The target was a DUF6294 domain-containing protein from Nocardia, and the sequence used may be just one domain of it. The binding site spanned several strands and their neighboring loops, a surface mixing hydrophobic, polar and charged side chains.

Target sequence: MAVSLLRILSRSAAAAALLASAVAGAGAVAHADVPDKVFTWNHDIHSGDCTMFAGATWHVRYDGVAWFDGVVTSGDDNDAWLMHAQLIGANGKYLGNLIAQQPGVDDIGRFVKNLPDSSRREPWHADATYFLGDRGASGVSVVFEQLEGINLQSHC

Starting nanobody: EVQLLESGGGLVQPGGSLRLSCAASGRTFSELPMAWFRQAPGKERELVSEITFNGLTGYADSVKGRFTISRDNSKNTLYLQMNSLKPEDTAVYYCNALDVPRGEPTRYWGQGTLVTVSS

Here is the predicted structure of the unmutated complex.
Amino acid sequence: MAVSLLRILSRSAAAAALLASAVAGAGAVAHADVPDKVFTWNHDIHSGDCTMFAGATWHVRYDGVAWFDGVVTSGDDNDAWLMHAQLIGANGKYLGNLIAQQPGVDDIGRFVKNLPDSSRREPWHADATYFLGDRGASGVSVVFEQLEGINLQSHC
Amino acid sequence: EVQLLESGGGLVQPGGSLRLSCAASGRTFSELPMAWFRQAPGKERELVSEITFNGLTGYADSVKGRFTISRDNSKNTLYLQMNSLKPEDTAVYYCNALDVPRGEPTRYWGQGTLVTVSS
Repeated sequence: MAVSLLRILSRSAAAAALLASAVAGAGAVAHADVPDKVFTWNHDIHSGDCTMFAGATWHVRYDGVAWFDGVVTSGDDNDAWLMHAQLIGANGKYLGNLIAQQPGVDDIGRFVKNLPDSSRREPWHADATYFLGDRGASGVSVVFEQLEGINLQSHC
Repeated sequence: EVQLLESGGGLVQPGGSLRLSCAASGRTFSELPMAWFRQAPGKERELVSEITFNGLTGYADSVKGRFTISRDNSKNTLYLQMNSLKPEDTAVYYCNALDVPRGEPTRYWGQGTLVTVSS
């Protein structure tokens, strides 16, 4: 079925304080204080009769870890929310996809929440990873360094 | 808990090849993202290559086209085929597994295996 994909970008307004420093000649760079980057959609997202409620959030850590928390519902029983999440840098630069930790799926970028009962609002937690790539100038992943937004590609 | 043991390091001439292996034991290897990192003398540990549980791969720019990461889930083993080796590849190579239960990540590291590329 050809289904319209909703493409909804959230940008962290985070002045994520850059706590990781490269210190020339000082030895190891400490990464323990690098704050997460958090991306929240402050409005409901609709796909037909399905809703992802305001407050859906992706959390991204500097070390290749991410997770989603949100609340969803459907208009019909036995439906599902599908989501891909792209990491986006300055000027819309594509940095890579978030990768679902679900064995046995063909599309490892696809997050799925099954919704058997349309009368229920279902919490959706999903664990993810992302490829680190090269080390950036600050000593953490260049992907994390350049990350400014997440483009959700989601539908029900 | 995951335990990782690297092997296959050694001394090789520039242009040569080596194959590193990482034997994993403990929890479910086939479900974990895996990676190779390296640390040259006086430098910070850096990513070399990474692989998802189902075989999608990524590489640092400095090794693209020369190194190939692979995994054999039936043998719980991660590999790094290193071709066209350069003196700049000299480092201790570490196997890594990432376990991400509910946002509480644990990275498991091997002890490392030394690769020396010398003319």

Residues are numbered sequentially along each chain, not by an antibody scheme. All structures and binding outcomes here were computed, not measured.

In the starting model, the nanobody's CDR2 lay against the target's Ile108 and Phe131, while CDR3 reached across Arg61, Val65 and His125. Framework residues met the target loop from Leu132 to Arg135. Each mutant was built on the best design so far, called the template, and compared with it.

When P33R was introduced into the starting nanobody, predicted binding was essentially unchanged. Pro33, in CDR1, had only grazed the target's Gln101 and Thr129. Arginine reached further, hydrogen-bonding to Thr129 and the backbone of Tyr130 and resting against Phe131. Burying a charged group has a cost, which may have canceled these gains. The template kept its proline.

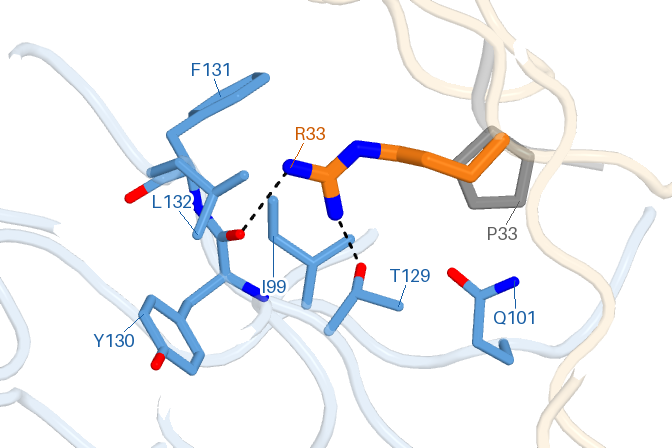
P33R near the target's Thr129, Tyr130 and Phe131, with the old side chain in gray, the new one in orange and target residues in blue. Only one of the repeated predictions is pictured each time, with dashes for its possible hydrogen bonds; the text counts only contacts that most of the models share.

L98Y was predicted to be strongly unfavorable for binding. The CDR3 leucine had made a hydrophobic contact with the target's Val65, and with tyrosine there the complex could not be modeled reliably. A longer, rigid ring with a polar tip may not fit that space. Leu98 stayed.

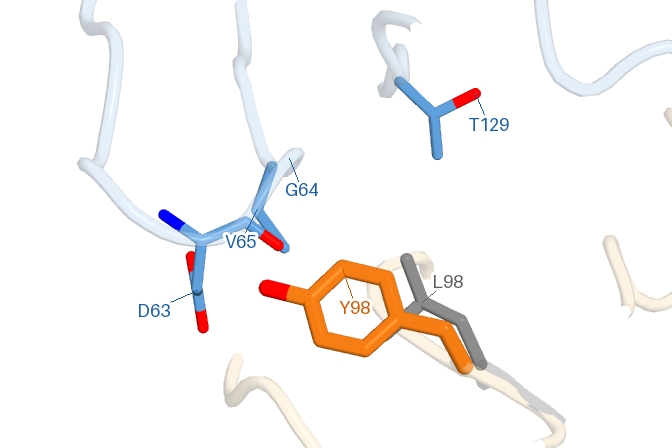
L98Y laid onto the template's pose, near the target's Gly64, Val65 and Thr129.

According to the prediction, P105G made the nanobody better at holding the target. Pro105, in CDR3, had leaned on the target's Arg61 and Val65, whereas glycine formed a backbone hydrogen bond to Arg61. Elsewhere in the loop, Val100 gained contact with the target's Thr129, and Arg102 hydrogen-bonded to its His125. Removing proline's constraint on the backbone probably let CDR3 settle more comfortably. This mutant became the template.

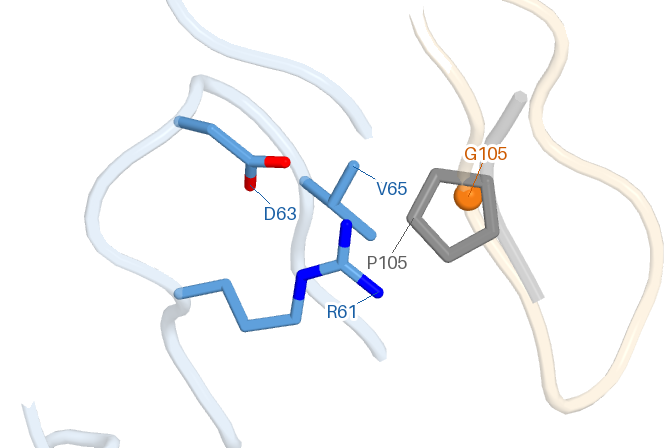
P105G beside the target's Arg61, Asp63 and Val65.

The P33M+R107Y mutant's predicted affinity sank below the template's. Methionine kept position 33's contact with the target's Thr129 and added Phe131. In CDR3, tyrosine preserved Arg107's hydrogen bond to the backbone of the target's Asp63 and also lay against that residue. But the nanobody shifted, separating its Arg102 from the target's His125 and its Leu47 from Leu132. Those losses may have outweighed the local gains, and neither replacement was kept.

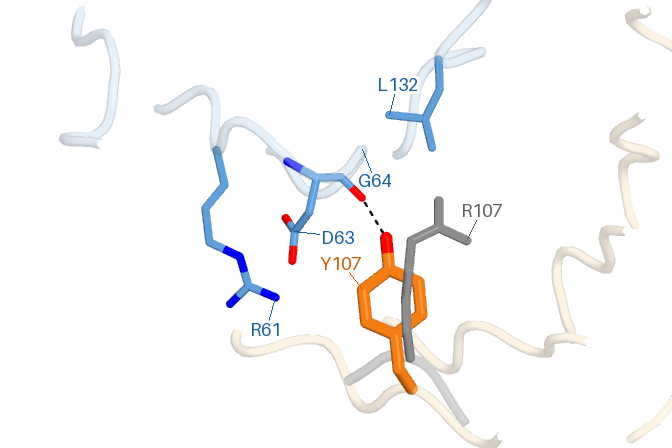
R107Y near the target's Arg61, Asp63 and Gly64.

Engineered into the template, R102N preserved modeled binding. The CDR3 arginine had rested on the target's His125 and hydrogen-bonded to it. The shorter asparagine gave that up, and its backbone bonded to the target's Asp127 instead. The His125 contact therefore seemed exchangeable, but with no clear gain, Arg102 remained.

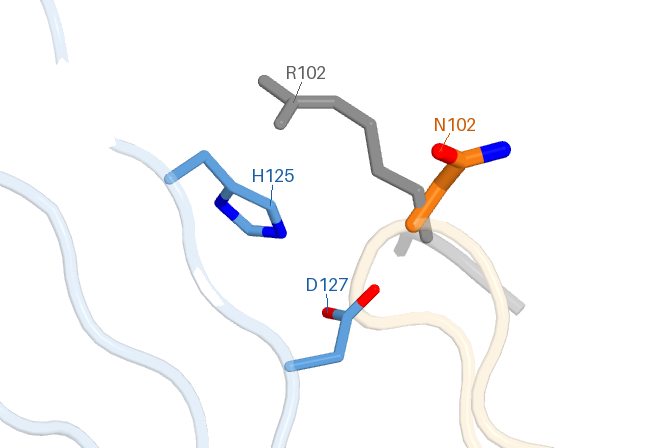
R102N with the target's His125 and Asp127.

When T52P+N54G was introduced, predicted binding was greatly weakened. In CDR2, Thr52 had sat against the target's Ile99, Ile108 and Phe131, with Asn54 also touching Ile108. The mutant gave no dependable model of the complex. Proline restricts a backbone and glycine loosens it, so either could have reshaped the loop facing this hydrophobic patch. Both were discarded.

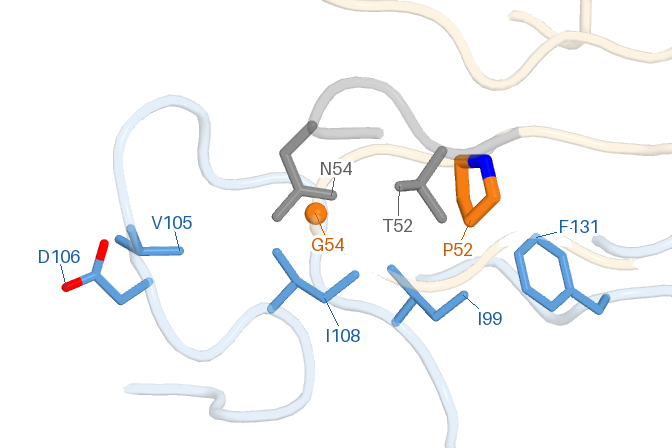
T52P+N54G laid onto the template's pose, near the target's Ile99, Ile108 and Phe131.

G58I was highly unfavorable for computed binding. Gly58, in CDR2, had only brushed the target's Phe131, and isoleucine made fuller contact with the ring. However, the nanobody's framework Asp61 lost its backbone hydrogen bond to the target's Asp134. What looked like a good hydrophobic match may have acted as a wedge where the two proteins needed to lie close. The glycine was retained.

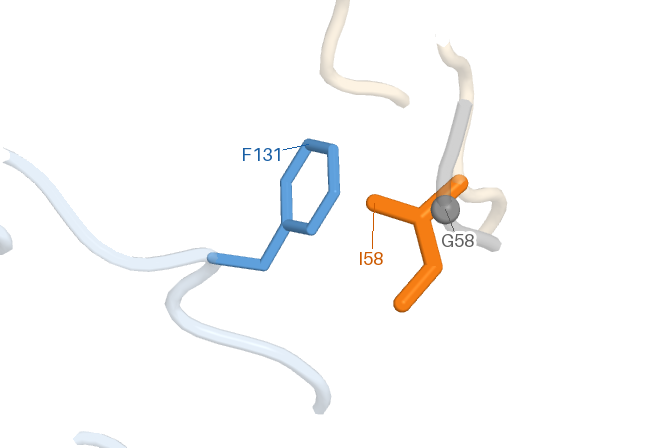
G58I next to the target's Phe131.

According to the prediction, N54D+R102A made the nanobody much worse at holding the target. Asn54 had touched the target's Ile108, and Arg102 its His125, but the mutant could not be placed with any certainty. Since R102N had been tolerated, one suspect is the negative charge introduced beside hydrophobic Ile108. Alanine is not asparagine, though, so the blame remained unsettled. The template was unchanged.

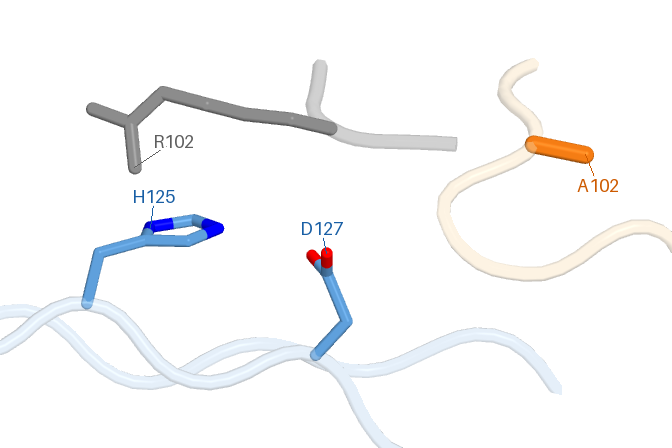
R102A laid onto the template's pose, near the target's His125 and Asp127.

The T52F+F53M mutant's affinity was predicted to fall far below the template's. Thr52 had nestled among the target's Ile99, Ile108 and Phe131, while Phe53 covered Gln101, Gln102 and Ile108. No trustworthy binding arrangement emerged after the change. Phenylalanine may have been too large for position 52, or flexible methionine a poor substitute for the flat ring at 53. Neither was carried forward.

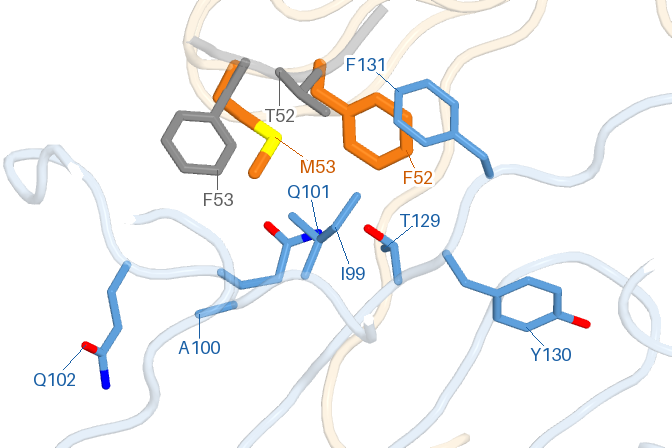
T52F+F53M near the target's Ile99, Gln101, Gln102 and Phe131.

Engineered into the template, F53W+P101R tightened predicted binding. Tryptophan kept the contacts with the target's Gln102 and Ile108 and traded Gln101 for Pro103. In CDR3, Pro101 had scarcely reached the target's Asp127, and arginine found no lasting partner. The nanobody's Pro33 also gained contact with Gln101, while its Arg102 lost the hydrogen bond to His125. The broader ring may have suited the target's loop, but removing another CDR3 proline could also have helped. Both replacements entered the template.

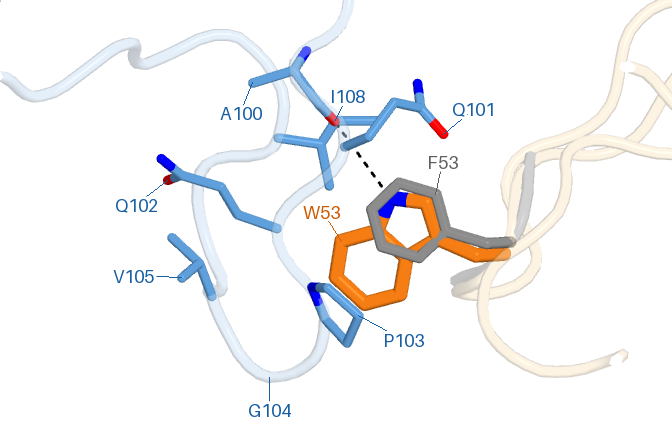
F53W beside the target's Gln101, Gln102, Pro103 and Ile108.

When V100R was introduced, modeled binding was severely weakened. This CDR3 valine had fitted among the target's Val65, Gln101, Asp127 and Thr129. Arginine hydrogen-bonded to Gln101 and the backbone of Ile99, but left Val65 and Asp127. The whole nanobody moved, and CDR1 lost its contacts with the target's Gln101 and Pro103. A long, charged side chain apparently could not be housed here without disturbing its neighbors, so Val100 stayed.

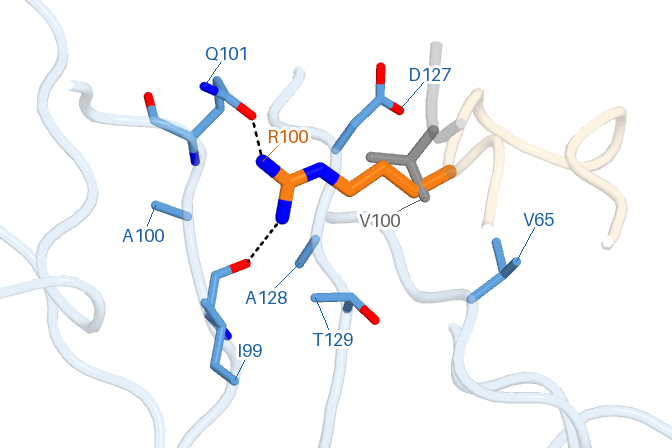
V100R among the target's Val65, Ile99, Gln101, Asp127 and Thr129.

E31R+W53F was predicted to be neutral for binding. In CDR1, Glu31 had rested on the target's Pro103, whereas arginine only skimmed it and Gln101. Phenylalanine at 53 held on to the target's Gln102 and Pro103 but not Ile108, and the nanobody's Pro33 and Val100 both lost Gln101. The contacts do not explain why so little changed, though the result suggested that either aromatic ring could serve at 53. The template kept Glu31 and Trp53.

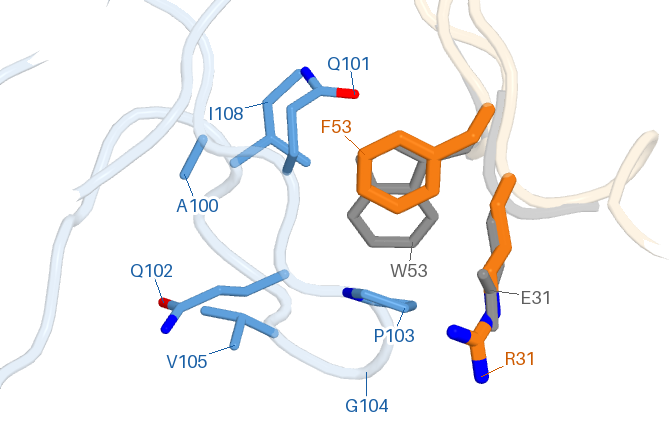
E31R+W53F near the target's Gln101, Gln102, Pro103 and Ile108.

According to the prediction, P33A+L98I made the nanobody worse at holding the target. Alanine lost Pro33's contact with the target's Gln101, although the nanobody's Trp53 picked that residue up. Isoleucine kept Leu98's contact with the target's Thr129 but not Val65. The nanobody's Val100 also left Val65, and its Leu47 left Leu132. Uncovering hydrophobic Val65 is a plausible cause, but the two replacements were not tested separately. Both were dropped.

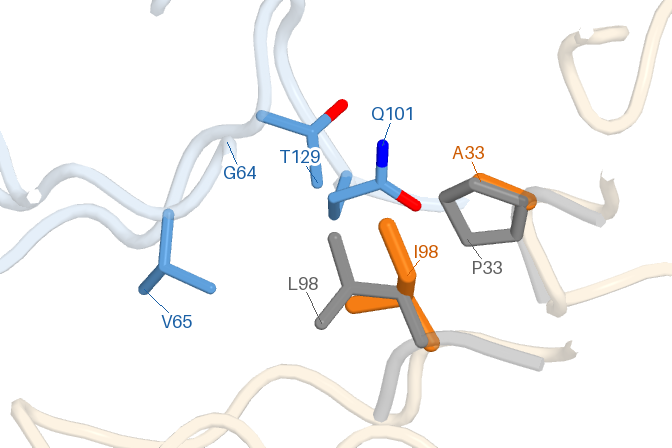
P33A+L98I with the target's Val65, Gln101 and Thr129.

The P33K mutant's predicted affinity rose above the template's. Where proline had touched the target's Gln101, lysine lay along Thr129 and hydrogen-bonded to it and to the backbone of Tyr130. The nanobody's Glu31 exchanged its Pro103 contact for a backbone hydrogen bond to Gln101, Trp53 moved from Ile108 toward Ala100 and Gln101, and framework Phe37 lost Leu132. Arginine had bonded to the same partners without benefit, so those bonds cannot be the whole explanation. Lysine's smaller tip may have fitted better, or the changed template may have mattered. Lys33 was adopted.

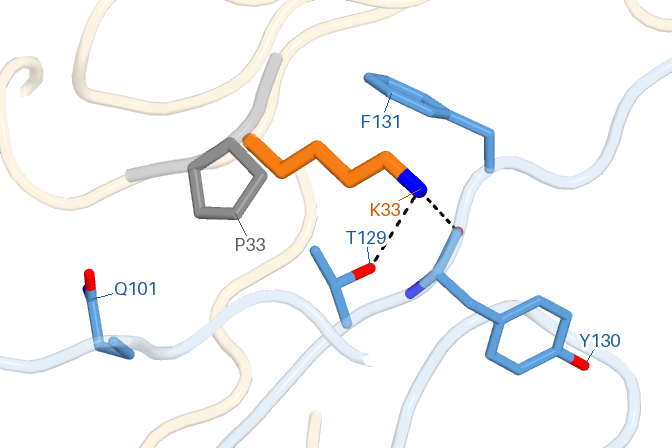
P33K beside the target's Gln101, Thr129 and Tyr130.

Engineered into the template, T52V+T57A tightened computed binding. Valine touched the target's Ile99 and Phe131 just as threonine had, and the nanobody's Trp53 now reached Ile99 too. Position 57, also in CDR2, remained at the fringe of Phe131. Valine has threonine's shape with a methyl in place of the hydroxyl, which plausibly suited these nonpolar neighbors, though the alanine may have contributed as well. This pair joined the template.

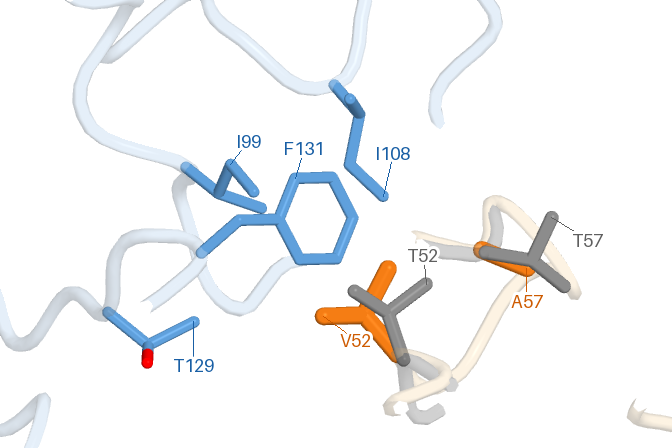
T52V+T57A near the target's Ile99, Ile108 and Phe131.

When G105W was introduced, predicted binding stayed about the same. Glycine's backbone hydrogen bond to the target's Arg61 gave way to tryptophan contacts with Val65 and Trp67. Hydrophobic packing seemingly made up for the lost bond, so this position had room for very different side chains. Gly105 was kept.

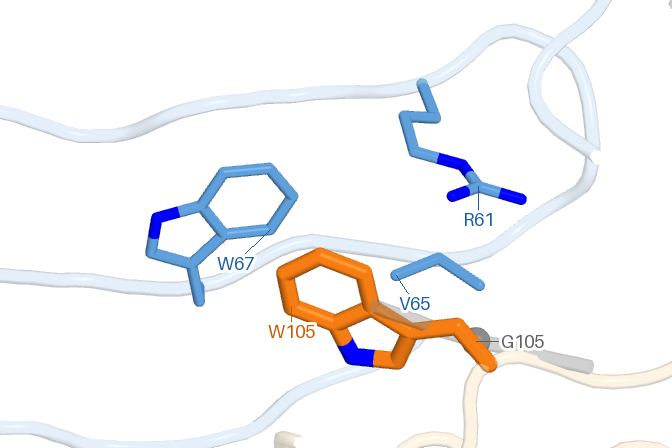
G105W with the target's Arg61, Val65 and Trp67.

The best design overall carried P33K+T52V+F53W+T57A+P101R+P105G. Its interface was modeled with confidence, and it was predicted to bind far better than the starting nanobody.

Final nanobody: EVQLLESGGGLVQPGGSLRLSCAASGRTFSELKMAWFRQAPGKERELVSEIVWNGLAGYADSVKGRFTISRDNSKNTLYLQMNSLKPEDTAVYYCNALDVRRGEGTRYWGQGTLVTVSS

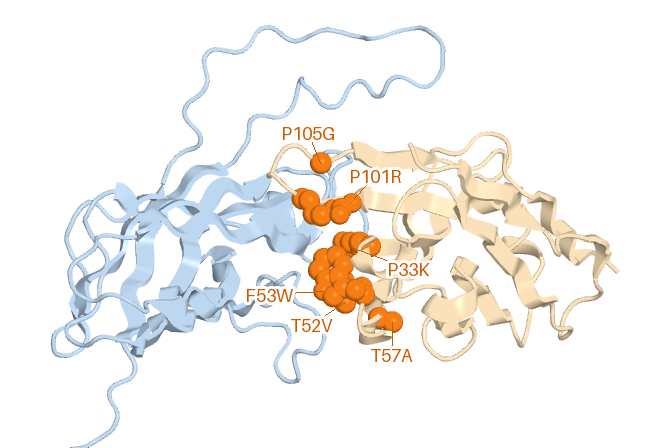
The final complex, with the target in pale blue, the nanobody in pale orange and side chains that differ from the start as orange spheres.

At the target's Ile99 and Phe131, the predictions favored a compact nonpolar residue at nanobody position 52, an aromatic ring at 53 and glycine at 58. Asn54 and Leu56 completed the cover over the target's Ile108 and Phe131. Next door, lysine was the favored residue at 33, reaching the target's Thr129 and the backbone of Tyr130. In CDR3, the predictions favored leucine at 98 against the target's Val65, a small side chain such as valine at 100, and glycine over proline at 105, where tryptophan also served. Position 102 accepted arginine or asparagine.

Other contacts persisted from the start without being tested alone. The nanobody's Glu50 bonded to the backbone of the target's Leu132 and Gly133, its Asp61 to Asp134 through a backbone bond despite their like charges, and its Arg107 to the backbone of Asp63. Its Glu44 stayed beside the target's Arg135, ending in a salt bridge.

The predictions argued against added bulk at 58, 98 and 100. With less certainty, because the replacements came in pairs, they also disfavored proline or phenylalanine at 52 and glycine or aspartate at 54. Above all, they favored side chains that fitted the available space, since new contacts did not pay off when they came with a displaced nanobody.